A tryptophan on a helix of the target, an EF-hand domain-containing protein from Malvales, marks the site considered here. It belongs to a nonpolar patch bordered by lysines, which a 79-residue minibinder meets with two helices. All structures and binding effects described below are computed rather than measured.

Target sequence: MTIKSCPVQPQAWSKQQLRKLFLDCDGDGDGLLTKEEIKKAFRNLGAVIPGYRAWEGLKRADANKDGCVSHDELDALIDYADKLQYTSGTNY

Starting binder sequence: MKQENEDEEEIIIILWDIKIDRMIDRFEDRIERIRKRRREGGDDGDGDITVEDLQREMERELERAIQEFEAIIAAFRRS

Predicted complex (target, then binder):
């Protein structure tokens, strides 16, 4: 039986896992993620304040400023979520 | 059992999540009023705040709020 003795083991999500998470949050499957759907995704990632993370992610990813993130813009949102894991050292 | 500390931390998290959401909603409402004025041909005077200025203010206020929240949570976890 393996002892769980290392509480600081990184719990980093791969970019492929992040993409699946965001795509799964697209409730009507129309290829557009709203702020609320992005908020749900960050909540599922374990973000403590998902509204802030959704706002920041939308700001970085919404290049045409229509208030949603298309699949074409999803890479920027994934990069933001991935960068959070490096910047904070914990998942917010 | 340290149930009370965990309940208090959860309450703080919930209250700050609501606070952040309300802050974002207030800024988005102000931005929408500016955009509506532009669509209806309203004057946008040289002294008026722009959408970009308001977005920068929103970013500063949100960053300040997050830093305060982090300090509160860190203090709770040390106690």
């Amino acid at each position: 039986m393996t002892i769980k003795s290392c509480p600081v083991q990184p719990q980093a999500w791969s970019k492929q896992q992040l993409r699946k998470l965001f795509l799964d949050c697209d409730g009507d499957g129309d290829g557009l993620l709203t702020k609320e759907e992005i908020k749900k995704a960050f909540r599922n990632l374990g973000a403590v304040i998902p509204g802030y993370r959704a706002w920041e992610g939308l700001k970085r990813a919404d290049a045409n400023k229509d208030g949603c993130v298309s699949h074409d813009e999803l890479d920027a949102l994934i990069d933001y979520a991935d960068k959070l894991q490096y910047t904070s050292g914990t998942n917010y | 059992m340290k149930q009370e500390n965990e309940d208090e931390e959860e309450i703080i998290i919930i209250l700050w999540d609501i606070k952040i959401d309300r802050m974002i909603d207030r800024f988005e409402d102000r931005i929408e009023r500016i955009r509506k004025r532009r669509r209806e041909g309203g004057d946008d005077g040289d002294g008026d705040i722009t959408v970009e200025d308001l977005q920068r203010e929103m970013e500063r206020e949100l960053e300040r709020a997050i830093q305060e929240f982090e300090a509160i949570i860190a203090a709770f976890r040390r106690s």

On the binder's first helix, Ile13 rests on target Val48, Ile20 on Ile49 and Tyr52, and Ile24 on the tryptophan, Trp55. The second helix covers the same patch with Met58, Leu62, Ile66 and Phe69. Binder Asp21, Glu28 and Glu59 form salt bridges with target Lys39, Lys35 and Lys59 respectively. This design is the initial running best.

In the F69W/E70T mutant, the predicted interaction with the target is weakened. Binder Phe69 originally lies against target Val48 and Ile49, while Glu70 hydrogen-bonds to target Tyr92. The mutant cannot be placed reliably, so its contacts are unknown, but tryptophan may fit the patch poorly and threonine may fall short of the tyrosine.

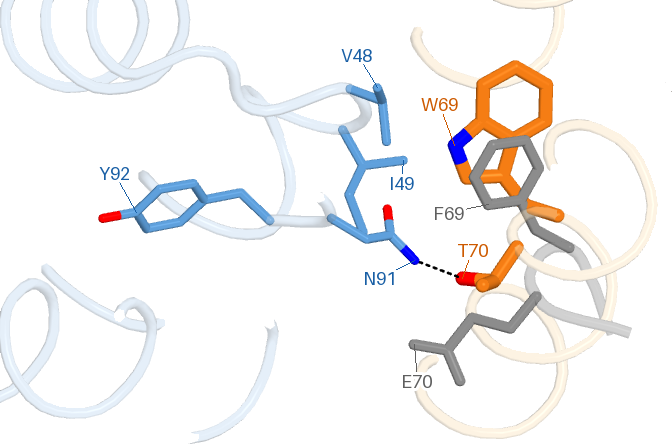
F69W and E70T beside target Val48, Ile49 and Tyr92, with old side chains in gray, new ones in orange and target residues in blue. Only one of the repeated predictions is pictured each time, with dashes for its possible hydrogen bonds; a bond that most other predictions lack is treated as absent in the text.

For E28W/E59V, the computed verdict on binding is strongly unfavorable. The binder gives up the glutamates that pair with target Lys35 and Lys59, and no dependable pose emerges. Neither replacement carries a charge, which suggests that nonpolar surface is a poor exchange for acids opposite these lysines.

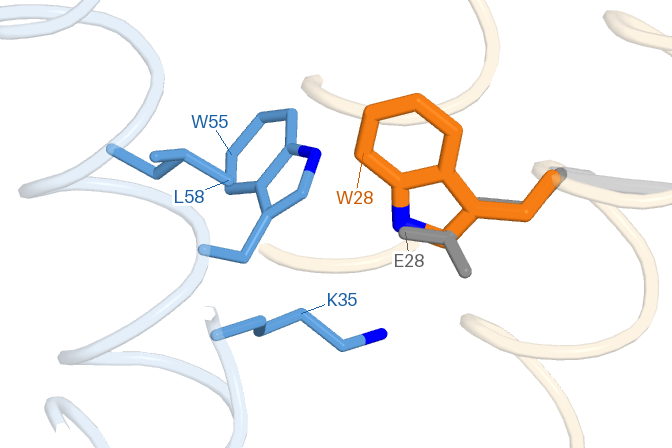
E28W, overlaid on the earlier pose, near target Lys35, Trp55 and Leu58.

According to the prediction, the I13V/L62N/I66V/F69Y mutant binds worse than the running best. The original binder residues together cover target Val48, Ile49, Tyr52 and Trp55. The new arrangement is uncertain, but the valines shorten the side chains while asparagine and tyrosine add polar groups, and either trend could loosen hydrophobic packing.

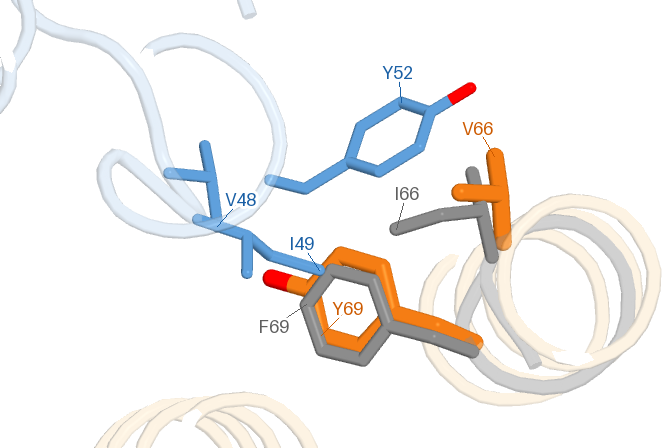
F69Y and I66V, overlaid on the earlier pose, with target Val48, Ile49 and Tyr52.

With M58G/E59I/I66E/F69L on the binder, predicted binding falls sharply, and the complex is left unresolved. Glycine removes a side chain that lies on target Trp55 and may destabilize the second helix. Isoleucine cannot pair with target Lys59, glutamate brings charge to a position facing Ile49 and Tyr52, and leucine replaces a ring beside Val48. These possible costs cannot be separated.

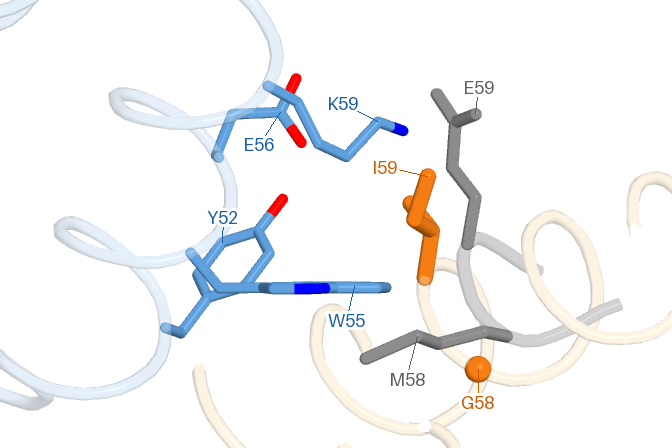
E59I and M58G near target Tyr52, Trp55, Glu56 and Lys59.

Modeling suggests that, upon D21N/E28I, the binder loses much of its affinity. Both substitutions neutralize first-helix acids, the partners of target Lys39 and Lys35. No trustworthy pose is obtained, but because the binder's hydrophobic residues are all retained, lost charge pairing is a plausible cause.

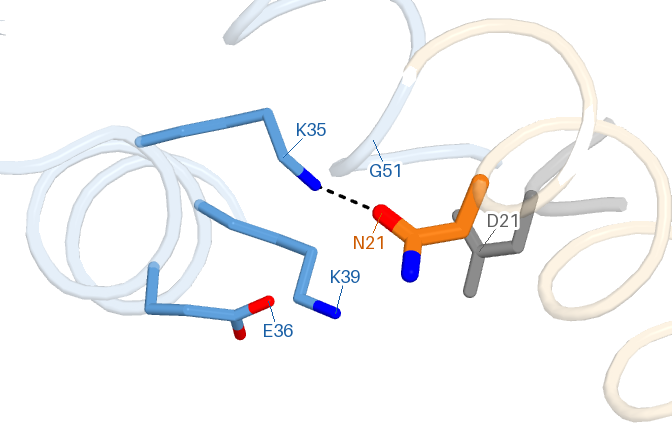
D21N among target Lys35, Glu36, Lys39 and Gly51.

In the D21F/E28K/L62K/F69L mutant, the modeled interaction is weakened. The same acids disappear, and binder position 28 now shares the charge of its former partner, target Lys35. Another lysine replaces the leucine that lies on target Tyr52 and Trp55, and position 69 loses its ring. Repulsion and poorer packing are both possible, though the geometry is too uncertain to show either.

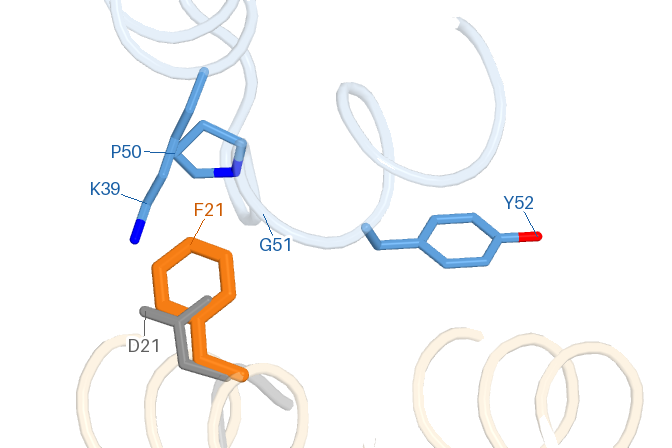
D21F, overlaid on the earlier pose, near target Lys39, Pro50, Gly51 and Tyr52.

For D17P/L62M/F69L/E70R, the predicted verdict on binding is neutral. Binder Pro17, like the aspartate before it, only grazes the target around Ile49. Met62 keeps target Tyr52 but lets go of Trp55, Leu69 merely brushes Val48 and Ile49, and binder Ile13 slips off Val48. Arg70 still lies against target Tyr92, without the hydrogen bond and close to the like-charged Arg53. These thinner contacts do not explain the even result, and the starting design remains the running best.

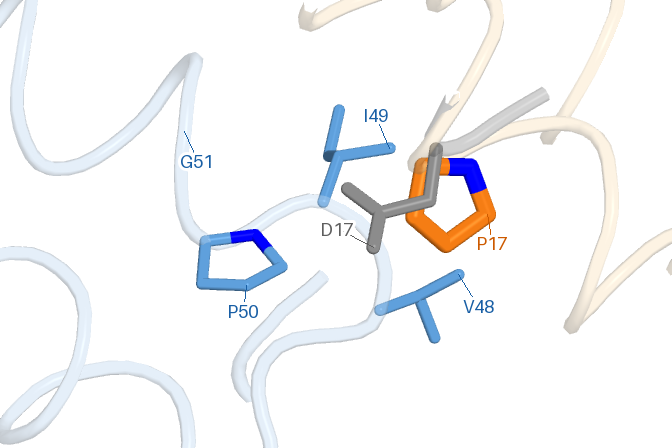
D17P beside target Val48, Ile49, Pro50 and Gly51.

The I20T/D21A/E59I/E70A mutant is predicted to bind far worse than the running best. Threonine offers target Ile49 and Tyr52 less nonpolar surface, while the other substitutions remove the carboxylates that engage target Lys39, Lys59 and Tyr92. With no credible pose to inspect, the likely reading is that the center and rim of the interface suffer together.

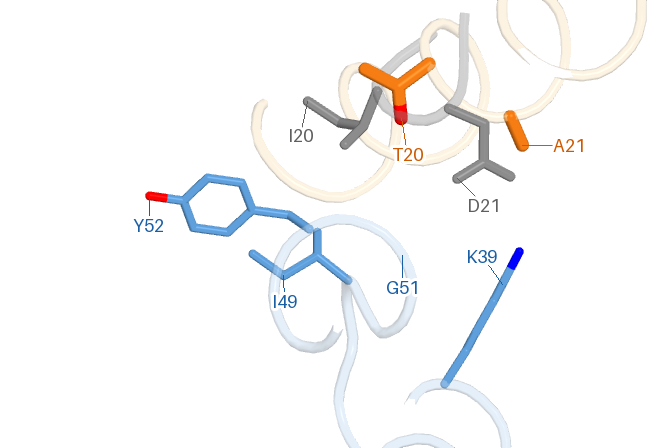
I20T and D21A with target Lys39, Ile49, Gly51 and Tyr52.

With I20L/E28W on the binder, computed binding drops below the running best. Leucine keeps the hydrophobic character facing target Ile49 and Tyr52 but alters the branching, and tryptophan forfeits the salt bridge to target Lys35. The mutant's placement is unclear, yet the result agrees with the earlier mutants lacking an acid at binder position 28.

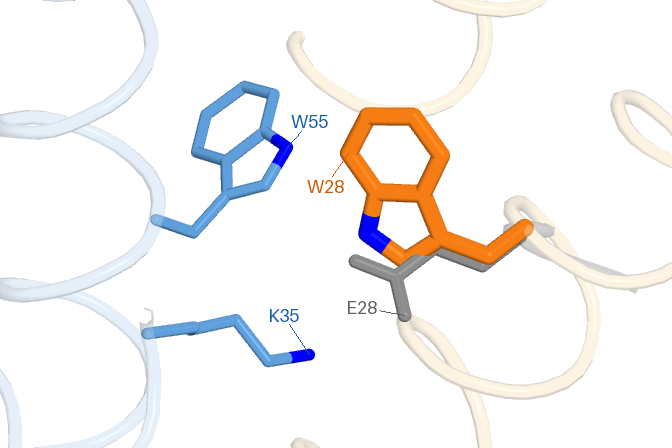
E28W, overlaid on the earlier pose, beside target Lys35 and Trp55.

Modeling suggests that I20M/L62E costs the binder affinity. Both original side chains touch target Tyr52, with Ile20 also reaching Ile49 and Leu62 reaching Trp55. The new contacts cannot be assigned, but burying glutamate against aromatic rings would carry a desolvation penalty, and flexible methionine may pack less firmly.

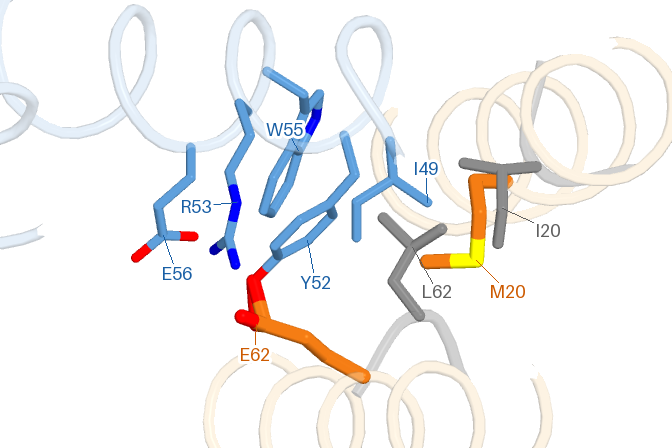
L62E and I20M near target Ile49, Tyr52, Arg53, Trp55 and Glu56.

In the I20F/E63R mutant, the predicted interaction is greatly strengthened. Binder Phe20 meets the same target residues as isoleucine, Ile49 and Tyr52, and its broad ring may cover them more fully. Binder Asp17 now settles against Ile49, while Phe69 parts from target Val48. Neither glutamate nor arginine at binder position 63 holds a steady contact here, although the charge reversal could act at a distance, so the gain belongs to the pair. Both substitutions are carried forward in the new running best.

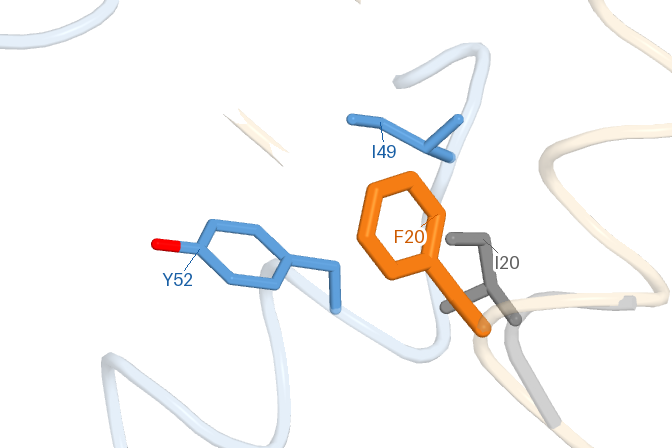
I20F against target Ile49 and Tyr52.

For F20I/F69Y, the computed verdict on binding is strongly unfavorable. Binder position 20 loses its ring opposite target Ile49 and Tyr52, and position 69 acquires a hydroxyl beside Ile49. No reliable pose results. Binder Arg63 is still present and apparently cannot offset these changes, but the reversion and the added polarity could each contribute.

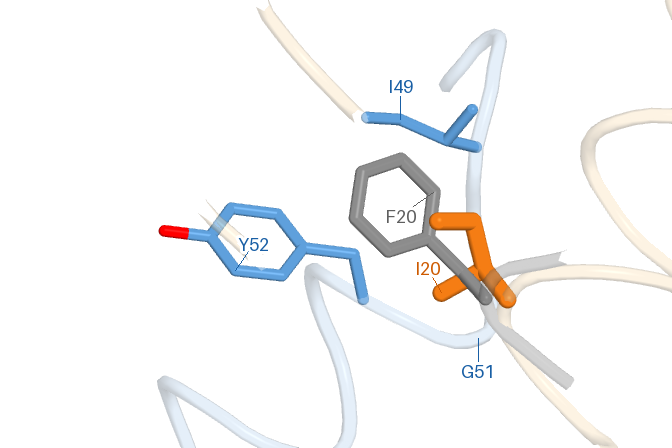
F20I beside target Ile49, Gly51 and Tyr52.

According to the prediction, the I13Y/D17E/E59Q/E70R mutant binds far worse than the running best. The binder shifts: Tyr13 loses the contact with target Val48, Glu17 leaves Ile49 for a salt bridge with target Arg43, and Gln59 trades Trp55 and Lys59 for packing and a hydrogen bond with Tyr52. Arg70 only skims target Tyr92, where the running best's glutamate has no steady contact. Binder Ile24 and Gln55 find new packing, but Phe20 and Ile66 come off Tyr52, and Leu62 off Trp55. The new contacts seem not to repay this disruption of the hydrophobic center.

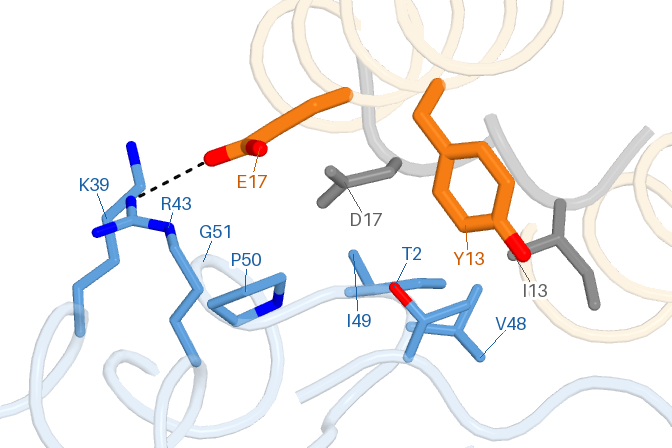
D17E and I13Y with target residues including Lys39, Arg43, Val48 and Ile49.

With D17S/F20I/L62N/I66F on the binder, predicted binding goes down. Ser17 holds target Ile49 more loosely than aspartate does, while Ile20 and Asn62 keep their predecessors' partners, and Phe66 extends from target Tyr52 to Ile49 and Arg53. The contacts alone explain little. The loss may reflect a smaller side chain at position 20 and a polar amide against target Tyr52 and Trp55.

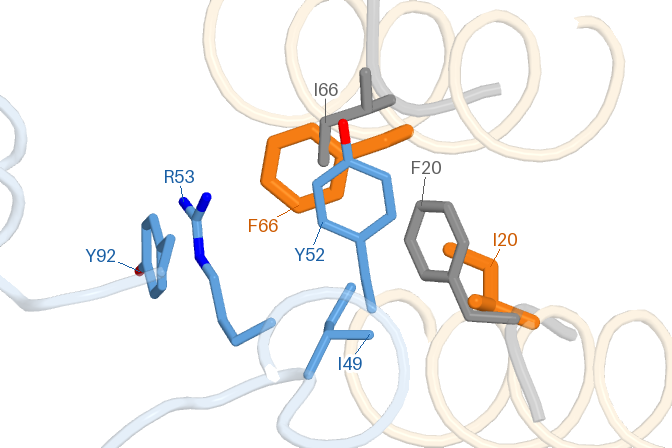
I66F and F20I near target Ile49, Tyr52, Arg53 and Tyr92.

Modeling suggests that, upon D17S/I24N/E28D/I66F, the binder gains affinity. Where Ile24 leans on target Lys35 and Trp55, Asn24 hydrogen-bonds to Lys35 and the backbone of Gly51. The shorter Asp28 preserves the salt bridge to Lys35, Ser17 stays on target Ile49, and Phe66 again spans Ile49, Tyr52 and Arg53. Since D17S and I66F also occur in the preceding mutant, any benefit they bring can be outweighed or depends on context. All four substitutions pass into the running best.

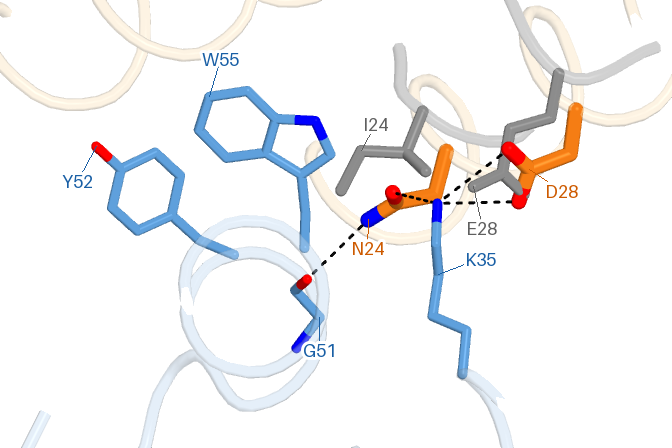
I24N and E28D with target Lys35, Gly51, Tyr52 and Trp55.

In the F66N/F69Y mutant, the predicted interaction is greatly weakened. Asparagine is probably too small and polar to replace a ring spread over target Ile49, Tyr52 and Arg53, and tyrosine adds a hydroxyl where binder Phe69 meets Ile49 and Tyr92. The pose is undetermined, and neither substitution is kept.

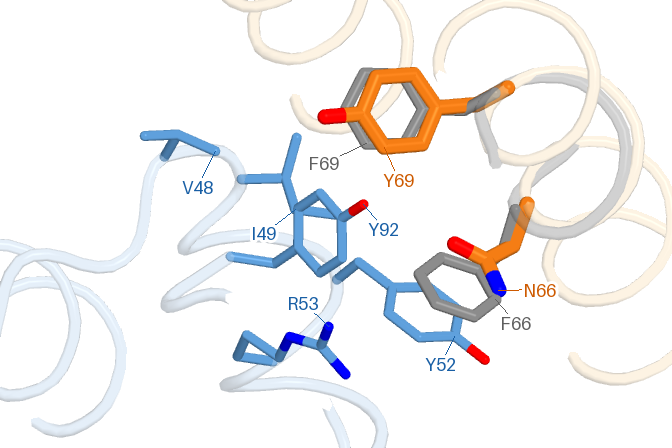
F66N and F69Y, overlaid on the earlier pose, with target Val48, Ile49, Tyr52, Arg53 and Tyr92.

The best design overall carries D17S, I20F, I24N, E28D, E63R and I66F, and is predicted to bind far better than the start. In its confidently modeled interface, binder Arg63 does engage the target, hydrogen-bonding to Tyr52, lying on Trp55 and pairing with Glu56. Binder Arg35 hydrogen-bonds to the backbone of target Lys65, while binder Asp25 sits near the like-charged target Glu36.

Final binder sequence: MKQENEDEEEIIIILWSIKFDRMNDRFDDRIERIRKRRREGGDDGDGDITVEDLQREMERELRRAFQEFEAIIAAFRRS

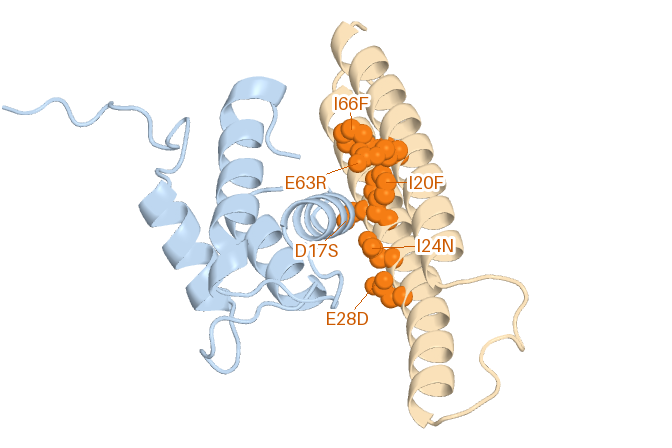
The final complex, with the target in pale blue, the binder in pale orange and side chains that differ from the start as orange spheres.

The predictions favor a binder that covers target Val48, Ile49, Tyr52 and Trp55 with nonpolar side chains: phenylalanine at positions 20, 66 and 69, supported by Ile13, Met58 and Leu62. Around this center they favor acids at binder positions 21, 28 and 59, facing target Lys39, Lys35 and Lys59, with either aspartate or glutamate serving at 28. The preferred design adds a hydrogen-bonding asparagine at 24, a small serine at 17 and an arginine at 63 opposite target Glu56. Because substitutions always come in groups, each preference remains an inference. On that evidence, the changes to avoid are removing or reversing the lysine-facing acids, placing polar or charged residues at 62 or 66, giving up the ring at 20, and putting tyrosine or tryptophan at 69.